The binder, a nanobody, covers a largely helical surface of bacterial glucose-1-phosphate thymidylyltransferase, where charged and nonpolar side chains lie together near the C-terminal end of the chain.

Target sequence: MLYGSIPAGGLGTRLQPIGFSKELAPVNGRAVIEYLIERLLLAGVDKIFINTAEDKTDLIRYLSTKSIYKDNLIYLVRERRGLLDGIVKPAEFLRSDDELFFGLPDTIWYPATAYQKVRAQKGNLVLGLFDTGTPERFDSVVTDSNNKILSIDVKVAHPKTKWTWAIGKLKVGIVPELVRLAQAQTGTPLFGSAMHAYSIASPSFGVKIEDSSCLDIGEPRDYRIAEQFVHDHAQ

Starting nanobody: QLQLVESGGGLVQAGGSMRLSCAASGSISSGASGWHRQAPGKQRELVAAIDGGDTAYDDSVKGRFTISRDNTKNTVYLQMNSLKVEDTAVYYCARIQELGDWGLYWGQGTQVTVSS

A model of the two together, with the target as the first chain:
């Protein structure tokens, strides 16, 4: 079974005091998270976990009114424990051979077929890689000529590559090892670092999405940039 | 509201060919389109997707099926060659609209039956 997993528990501190969940940031009259939901559905994902927190009832209220996809959404309301937990928490309800397709709910990317390319790559951990133009703000991913992940650099000042992940898929069966590797890290467990450690021990893959673009909404000024970004692509 | 109408389905013998069409009516913008299928008692599965010049296929149809788009007719096609009995399903088109009446839209489906 293919499931979506959207980590929607973030505080959005750089966007405050907007007074609503960052995943609801409007882009052309739509909440930014809706772009990701629709792309997951287009890729053939039937049920999408929205992993959020108790103080984000505005997100649940908004999404539950959307007749096009409201019946595809499953809400998990949990205490915040970082990005990895926000992505893999659905695994406790799933079978080891199920797949979780994940993505960042405050991003918009093109082409909208990127999940299909991730789906086509065989592997227990597969990342979709975009050219954001600002790889130092993201986790950059070095691959070989067969798409095998060689390293993942978490938000480094001088990335080795322009290619950064914004989406991926994982087999549910790998979740215990990802959690173990994250817990073995000194300091705060980071999802990118856990994936790096996993990729050293087990072949993992990064699919470069050629002629791609990806934009995140981290600050209020990004709203105008995001609206123009979508408008330019939709022309 | 945007409407999607599939056509071109029907009965075909194994090894044969068929072309499905998905015509869009209403206010149209650029956006991704796709074909999905659902066999009786099975879950809906992705077949192919297109966004601009970029295409993607499920492994089960790669090399046999071709997705294409004619923007002047607002129509998406699925050319299906070397059909197999396991290709028997209801085929649905999907479209993401990015402007105007934005959102994800589905057609009502067209039956494809491949006989041995």
């Amino acid at each position: 079974m293919l499931y979506g997993s959207i980590p929607a528990g973030g505080l959005g501190t750089r966007l405050q005091p907007i007074g609503f969940s960052k995943e609801l940031a409007p882009v052309n009259g739509r909440a930014v998270i809706e772009y990701l939901i629709e792309r997951l559905l287009l890729a053939g994902v039937d049920k999408i976990f929205i992993n959020t927190a108790e103080d984000k009832t505005d997100l649940i209220r908004y999404l539950s009114t959307k007749s096009i996809y409201k019946d595809n959404l499953i809400y998990l309301v949990r205490e915040r424990r970082g990005l990895l937990d926000g992505i893999v928490k659905p695994a406790e309800f799933l079978r080891s051979d199920d797949e979780l397709f994940f993505g960042l709910p405050d991003t918009i990317w093109y082409p909208a077929t990127a999940y299909q390319k991730v789906r086509a790559q065989k592997g227990n951990l597969v990342l979709g890689l975009f050219d954001t133009g600002t790889p130092e703000r993201f986790d950059s991913v070095v691959t070989d000529s067969n798409n095998k992940i060689l390293s993942i650099d978490v938000k480094v000042a001088h990335p080795k590559t322009k290619w950064t992940w914004a989406i991926g898929k994982l087999k549910v069966g790998i979740v215990p090892e990802l959690v173990r590797l994250a817990q073995a890290q000194t300091g705060t467990p980071l999802f990118g670092s856990a994936m790096h450690a996993y990729s050293i021990a087990s072949p993992s893959f990064g699919v470069k999405i050629e002629d791609s673009s990806c934009l995140d909404i981290g600050e209020p000024r990004d709203y105008r940039i995001a609206e123009q970004f979508v408008h330019d692509h939709a022309q | 509201q945007l409407q999607l109408v599939e056509s071109g389905g029907g009965l075909v013998q194994a090894g044969g060919s068929m072309r499905l069409s998905c015509a869009a009516s209403g206010s149209i913008s650029s956006g991704a389109s796709g074909w999905h299928r659902q066999a009786p008692g099975k879950q809906r599965e992705l077949v192919a997707a297109i966004d601009g010049g970029d295409t993607a296929y499920d492994d089960s149809v790669k090399g046999r099926f071709t997705i294409s788009r004619d923007n002047t007719k607002n129509t998406v096609y699925l050319q299906m060659n070397s059909l197999k009995v396991e290709d028997t399903a209801v085929y649905y088109c999907a479209r993401i609209q990015e402007l105007g009446d934005w959102g994800l839209y589905w057609g009502q489906g067209t039956q494809v039956t491949v006989s041995s």

Numbering is sequential along each chain, not by an antibody scheme. All structures and binding effects are model predictions, so experiments might show otherwise.

## Trial 1: S30F+D51Y+E98W

In the starting binder, S30F+D51Y+E98W greatly reduces predicted binding. Originally, S30 in CDR1 and D51 in CDR2 hydrogen-bond to the target backbone at A234 and A112, respectively, while E98 in CDR3 pairs with target R39. With three aromatics in their place, no reliable pose emerges. Lost polar contacts and added bulk are both plausible causes.

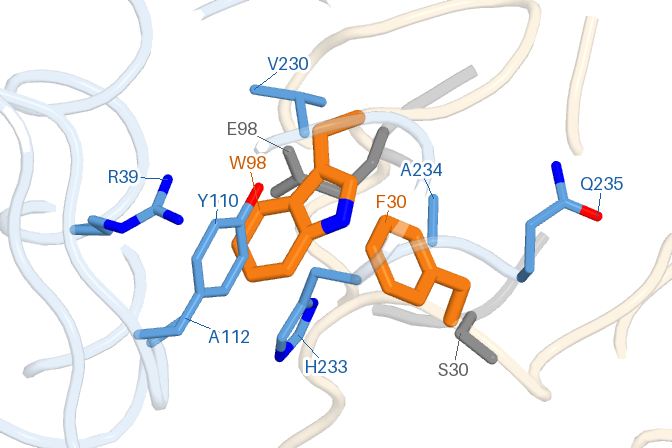
E98W and S30F overlaid on the earlier pose near target R39, Y110 and A234, with old side chains gray, new ones orange and target residues blue. These views use one predicted model apiece and draw its polar contacts as dashes; only those that persist from model to model count as bonds in the text.

## Trial 2: S29D

With S29D, the binder is expected to bind more tightly. Serine at this CDR1 position has no lasting contact, whereas aspartate rests against target A234. CDR3 also gains contacts with target N28, R30 and E34, so the benefit may be partly indirect. S29D is carried forward.

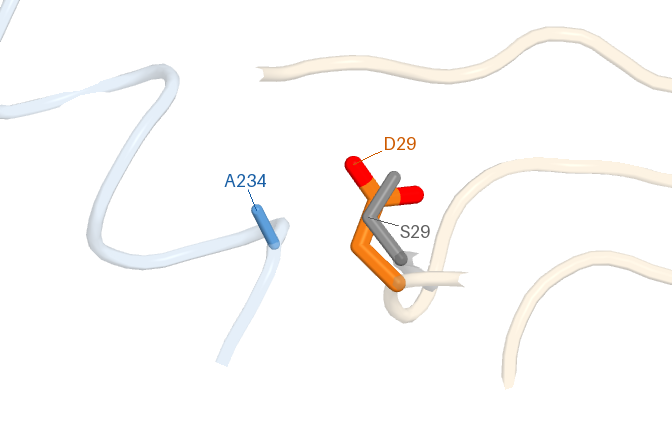
S29D beside target A234.

## Trial 3: D54L

The D54L substitution reduces predicted affinity for the target. In CDR2, D54 hydrogen-bonds to target T113 and forms a salt bridge with target K117. Leucine keeps only the packing against target P111, suggesting that the carboxylate is what matters. D54 stays.

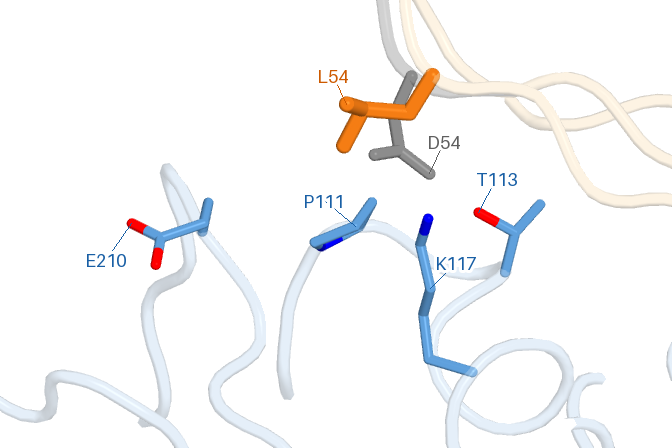
D54L near target P111, T113 and K117.

## Trial 4: S30R+T55I+A56F

In this binder, S30R+T55I+A56F leaves modelled binding about the same. Binder R30 keeps a hydrogen bond to target Q235 but gives up serine's bonds to target A234. In CDR2, the larger F56 reaches target R119 and A120, while position 55 loses its backbone hydrogen bond to target K117. Gains and losses may cancel, and the set is not adopted.

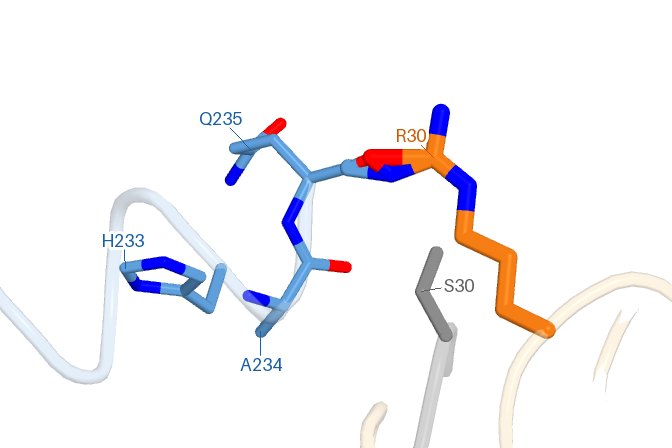
S30R near target H233, A234 and Q235.

## Trial 5: S30R+A56F+D101P

With S30R+A56F+D101P, binding is expected to be tighter. Binder R30 again bonds to the backbone of target Q235, and F56 adds target T113 to alanine's contacts with Q116 and K117. Position 101 in CDR3 has no stable contact before or after, though proline may stiffen the loop. This trial both omits T55I and adds D101P relative to trial 4, so neither difference is isolated. All three substitutions are kept.

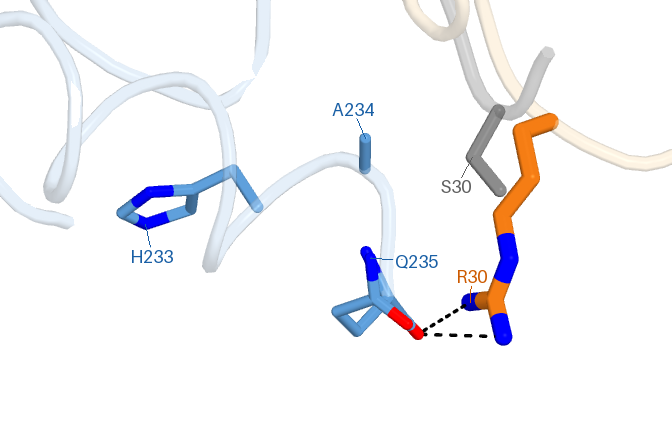
S30R alongside target H233, A234 and Q235.

## Trial 6: S33D

The S33D substitution is roughly neutral for predicted affinity. Serine and aspartate both merely graze target L42 from this CDR1 position, which probably leaves the new charge without a partner. The best design so far is unchanged.

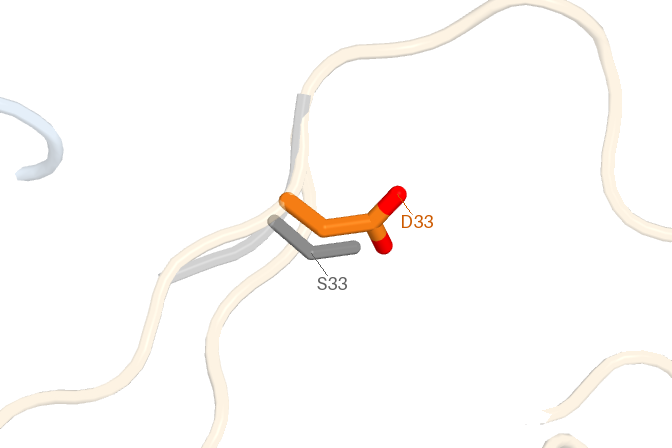
S33D, with no target residue close enough to draw.

## Trial 7: D58E+W102L+G103R

In this binder, D58E+W102L+G103R reduces computed binding. E58 preserves the CDR2 salt bridge to target R119. In CDR3, leucine loses most of tryptophan's packing against target N28, R30 and V230. Unlike glycine, R103 pairs with target E38, but it also brings positive charge near target R30 and R39. Either lost packing or repulsion could be responsible, and the set is dropped.

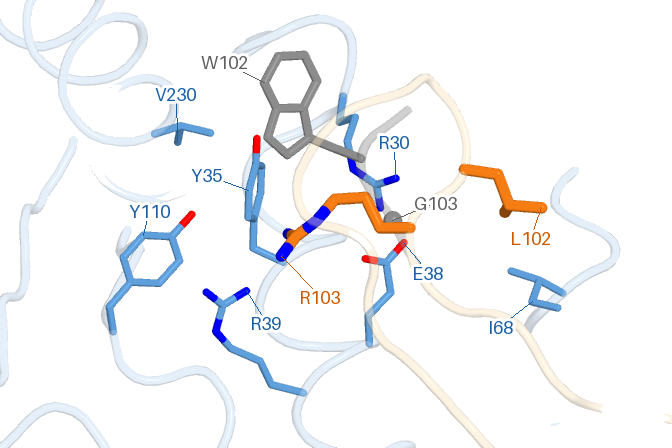
G103R and W102L near target R30, E38, R39 and V230.

## Trial 8: R30K+I96Y+W102P

With R30K+I96Y+W102P, the binder is expected to bind more tightly. In CDR3, Y96 retains isoleucine's packing against target E38, R39 and L42, reaches A112, and hydrogen-bonds to target R30 and R39. A ring tipped with a hydroxyl appears to suit this partly nonpolar, partly charged patch.

Binder K30 keeps the bond to target Q235, P102 retains only target R30 among tryptophan's partners, and E98 gains a salt bridge to that same arginine. All three substitutions are carried forward, with their separate contributions unresolved here.

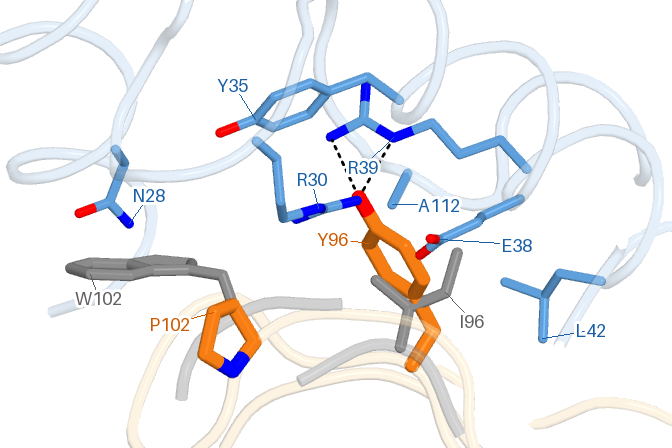
I96Y and W102P near target R30, E38, R39 and L42.

## Trial 9: Y96V+E98R+G103N

The Y96V+E98R+G103N substitutions sharply reduce predicted affinity. Of tyrosine's partners, valine keeps only target L42. Reversing the charge at binder position 98 removes the salt bridges to target R30 and R39, and the arginine instead contacts target H233 and A234. N103 packs against target R30 more than glycine does, apparently without making up for these losses. None is kept.

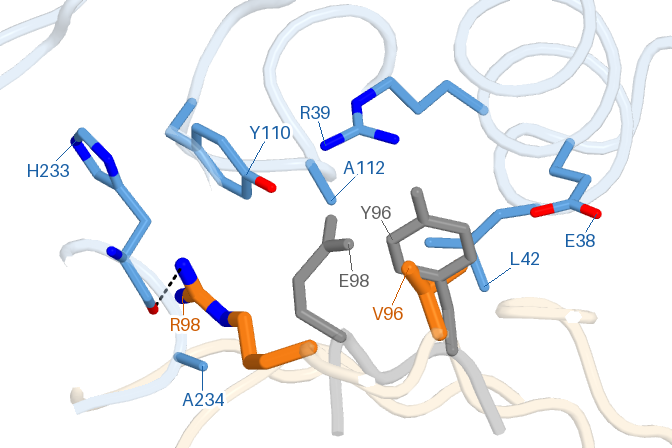
E98R and Y96V near target R39, L42, H233 and A234.

## Trial 10: G103E

With G103E, the binder is expected to bind less tightly. Glycine only brushes the target, whereas glutamate forms a salt bridge with target R30 and a backbone hydrogen bond to target E38. However, binder Y96 and E98 both lose their bonds to that arginine. A side chain here may disturb neighbouring contacts more than it helps, and G103 stays.

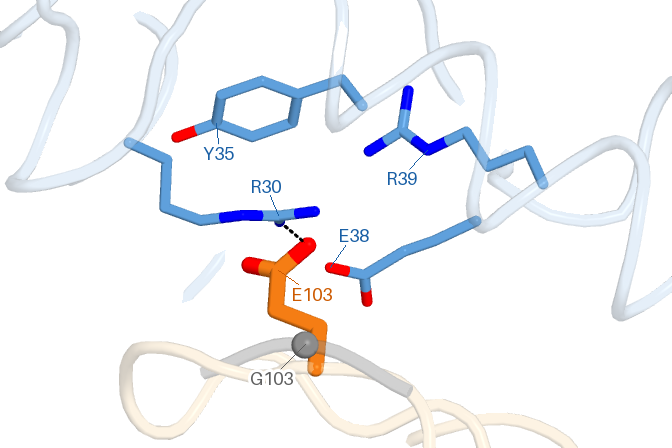
G103E near target R30, Y35, E38 and R39.

## Trial 11: K30D+F56A+Y96I

In this binder, K30D+F56A+Y96I weakens predicted binding. D30 touches target A234 instead of bonding to Q235, A56 no longer reaches target R119, and I96 lacks tyrosine's hydrogen bonds to target R30 and R39. The result fits a benefit from the two aromatics, but the new acid near the target's C-terminus may also contribute. The set is discarded.

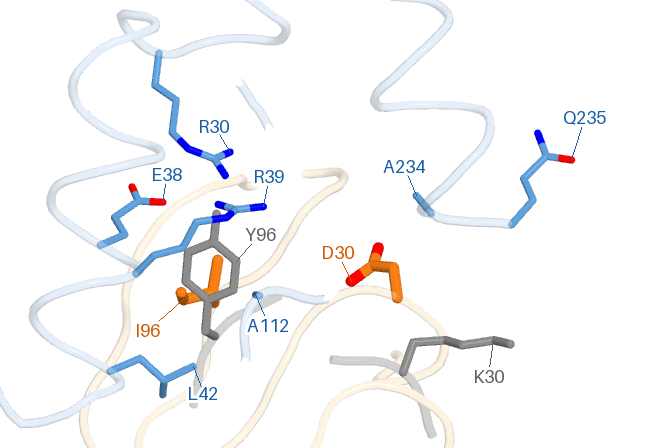
Y96I and K30D near target R30, R39, A234 and Q235.

## Trial 12: Y96E+L99A+G103Y

With Y96E+L99A+G103Y, binding is expected to be far weaker. These CDR3 substitutions remove the ring at 96, shorten the leucine that lies against target A234, and replace glycine with a bulky residue. The variant cannot be placed with confidence, so no new contacts explain the loss. It is not retained.

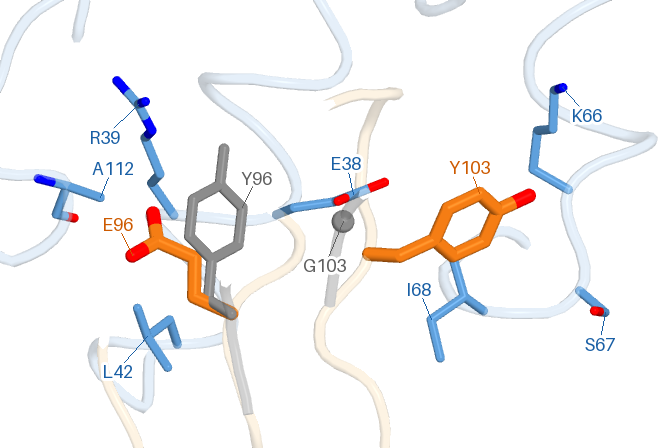
Y96E and G103Y overlaid on the earlier pose near target E38, R39, L42 and I68.

## Trial 13: Y96D

The Y96D substitution greatly reduces computed affinity for the target. This single change leaves no dependable pose, showing how sensitive the position is. Aspartate probably cannot replace tyrosine's packing against target L42 and A112, and its charge may be unfavorable beside target E38 despite the nearby arginines. Y96 stays.

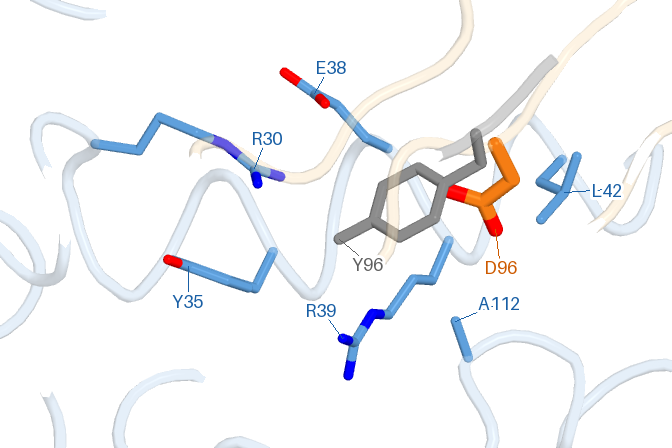
Y96D overlaid on the earlier pose near target R30, E38, R39 and L42.

## Trial 14: K30R

In this binder, K30R leaves predicted binding essentially unaltered. Both basic side chains pack against target Q235 and hydrogen-bond to its backbone. Their equivalence suggests that the gain in trial 8 comes from I96Y, W102P or both. K30 remains.

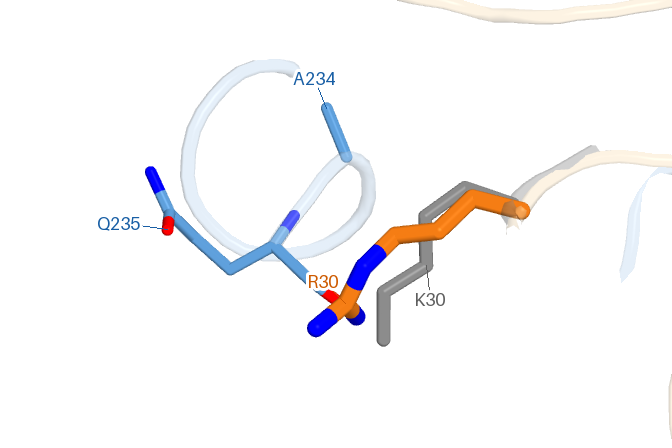
K30R beside target A234 and Q235.

## Trial 15: K30T+Y96I+L104R

With K30T+Y96I+L104R, the binder is expected to bind much less tightly. In the best design so far, L104 in CDR3 lies against target E38, L41 and L42, a largely nonpolar setting that may suit arginine poorly. The hydrogen bonds of binder K30 and Y96 are also at stake. Without a reliable pose the cause remains uncertain, and the set is dropped.

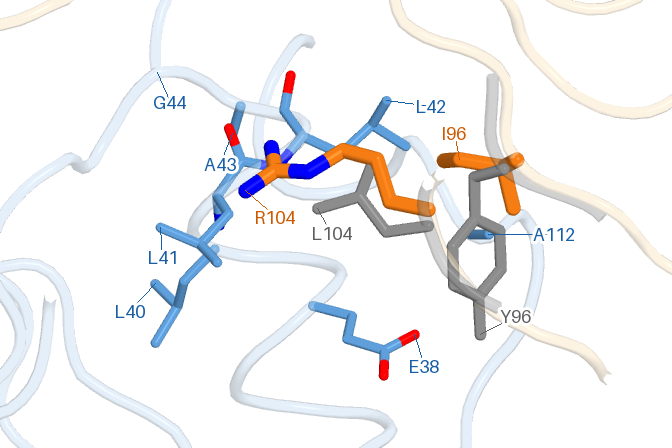
Y96I and L104R overlaid on the earlier pose near target E38, L41 and L42.

## Trial 16: D51Y+Y96M+L104H

The D51Y+Y96M+L104H substitutions strongly reduce modelled affinity. They replace the aspartate that bonds to target T113, the tyrosine that bonds to both target arginines, and the leucine that covers target L41 and L42. No trustworthy pose is available to show which change matters most, and none is kept.

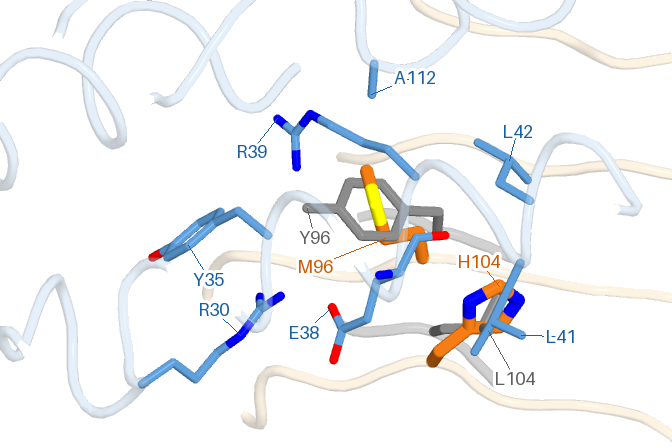
Y96M and L104H near target E38, R39, L41 and L42.

## The final design and what the target favors

The best design overall comes from trial 8 and carries S29D+S30K+A56F+I96Y+D101P+W102P. It is predicted to bind far more tightly than the starting nanobody.

Final sequence: QLQLVESGGGLVQAGGSMRLSCAASGSIDKGASGWHRQAPGKQRELVAAIDGGDTFYDDSVKGRFTISRDNTKNTVYLQMNSLKVEDTAVYYCARYQELGPPGLYWGQGTQVTVSS

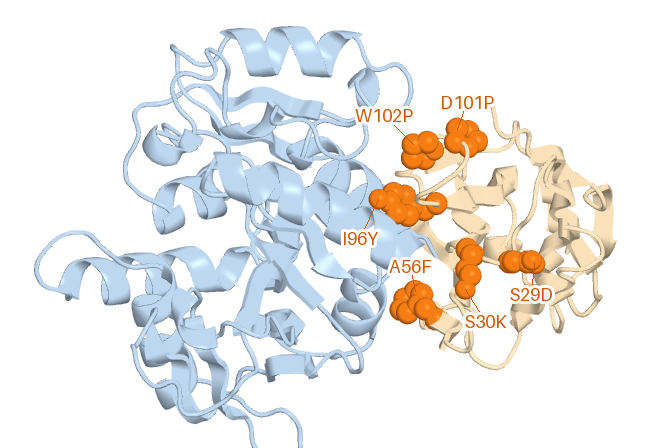
The final complex, with the target pale blue, the binder pale orange and side chains that differ from the start as orange spheres.

The predictions favor a CDR3 that combines packing with polar bonds. Tyrosine at binder position 96 covers target L42 while bonding to target R30 and R39, and glutamate at 98 pairs with the same arginines. Leucine at 104 supplies nonpolar contact, and glycine is preferred at 103. The evidence for 98 and 104, as for the prolines at 101 and 102, comes only from combined substitutions.

In CDR2, the favored design has acids at 54 and 58 facing target K117 and R119, aspartate at 51 bonding to target T113, and phenylalanine at 56 against target Q116, although only 54 is tested alone. In CDR1, aspartate is favored over serine at 29, and lysine or arginine serves equally at 30.

The predictions argue against leucine at 54, a short acid at 96 and glutamate at 103, and more tentatively against tyrosine at 51, loss of the acid at 98 or a polar residue at 104. They also caution against adding a salt bridge to a target residue at the cost of the bonds it already makes with the binder.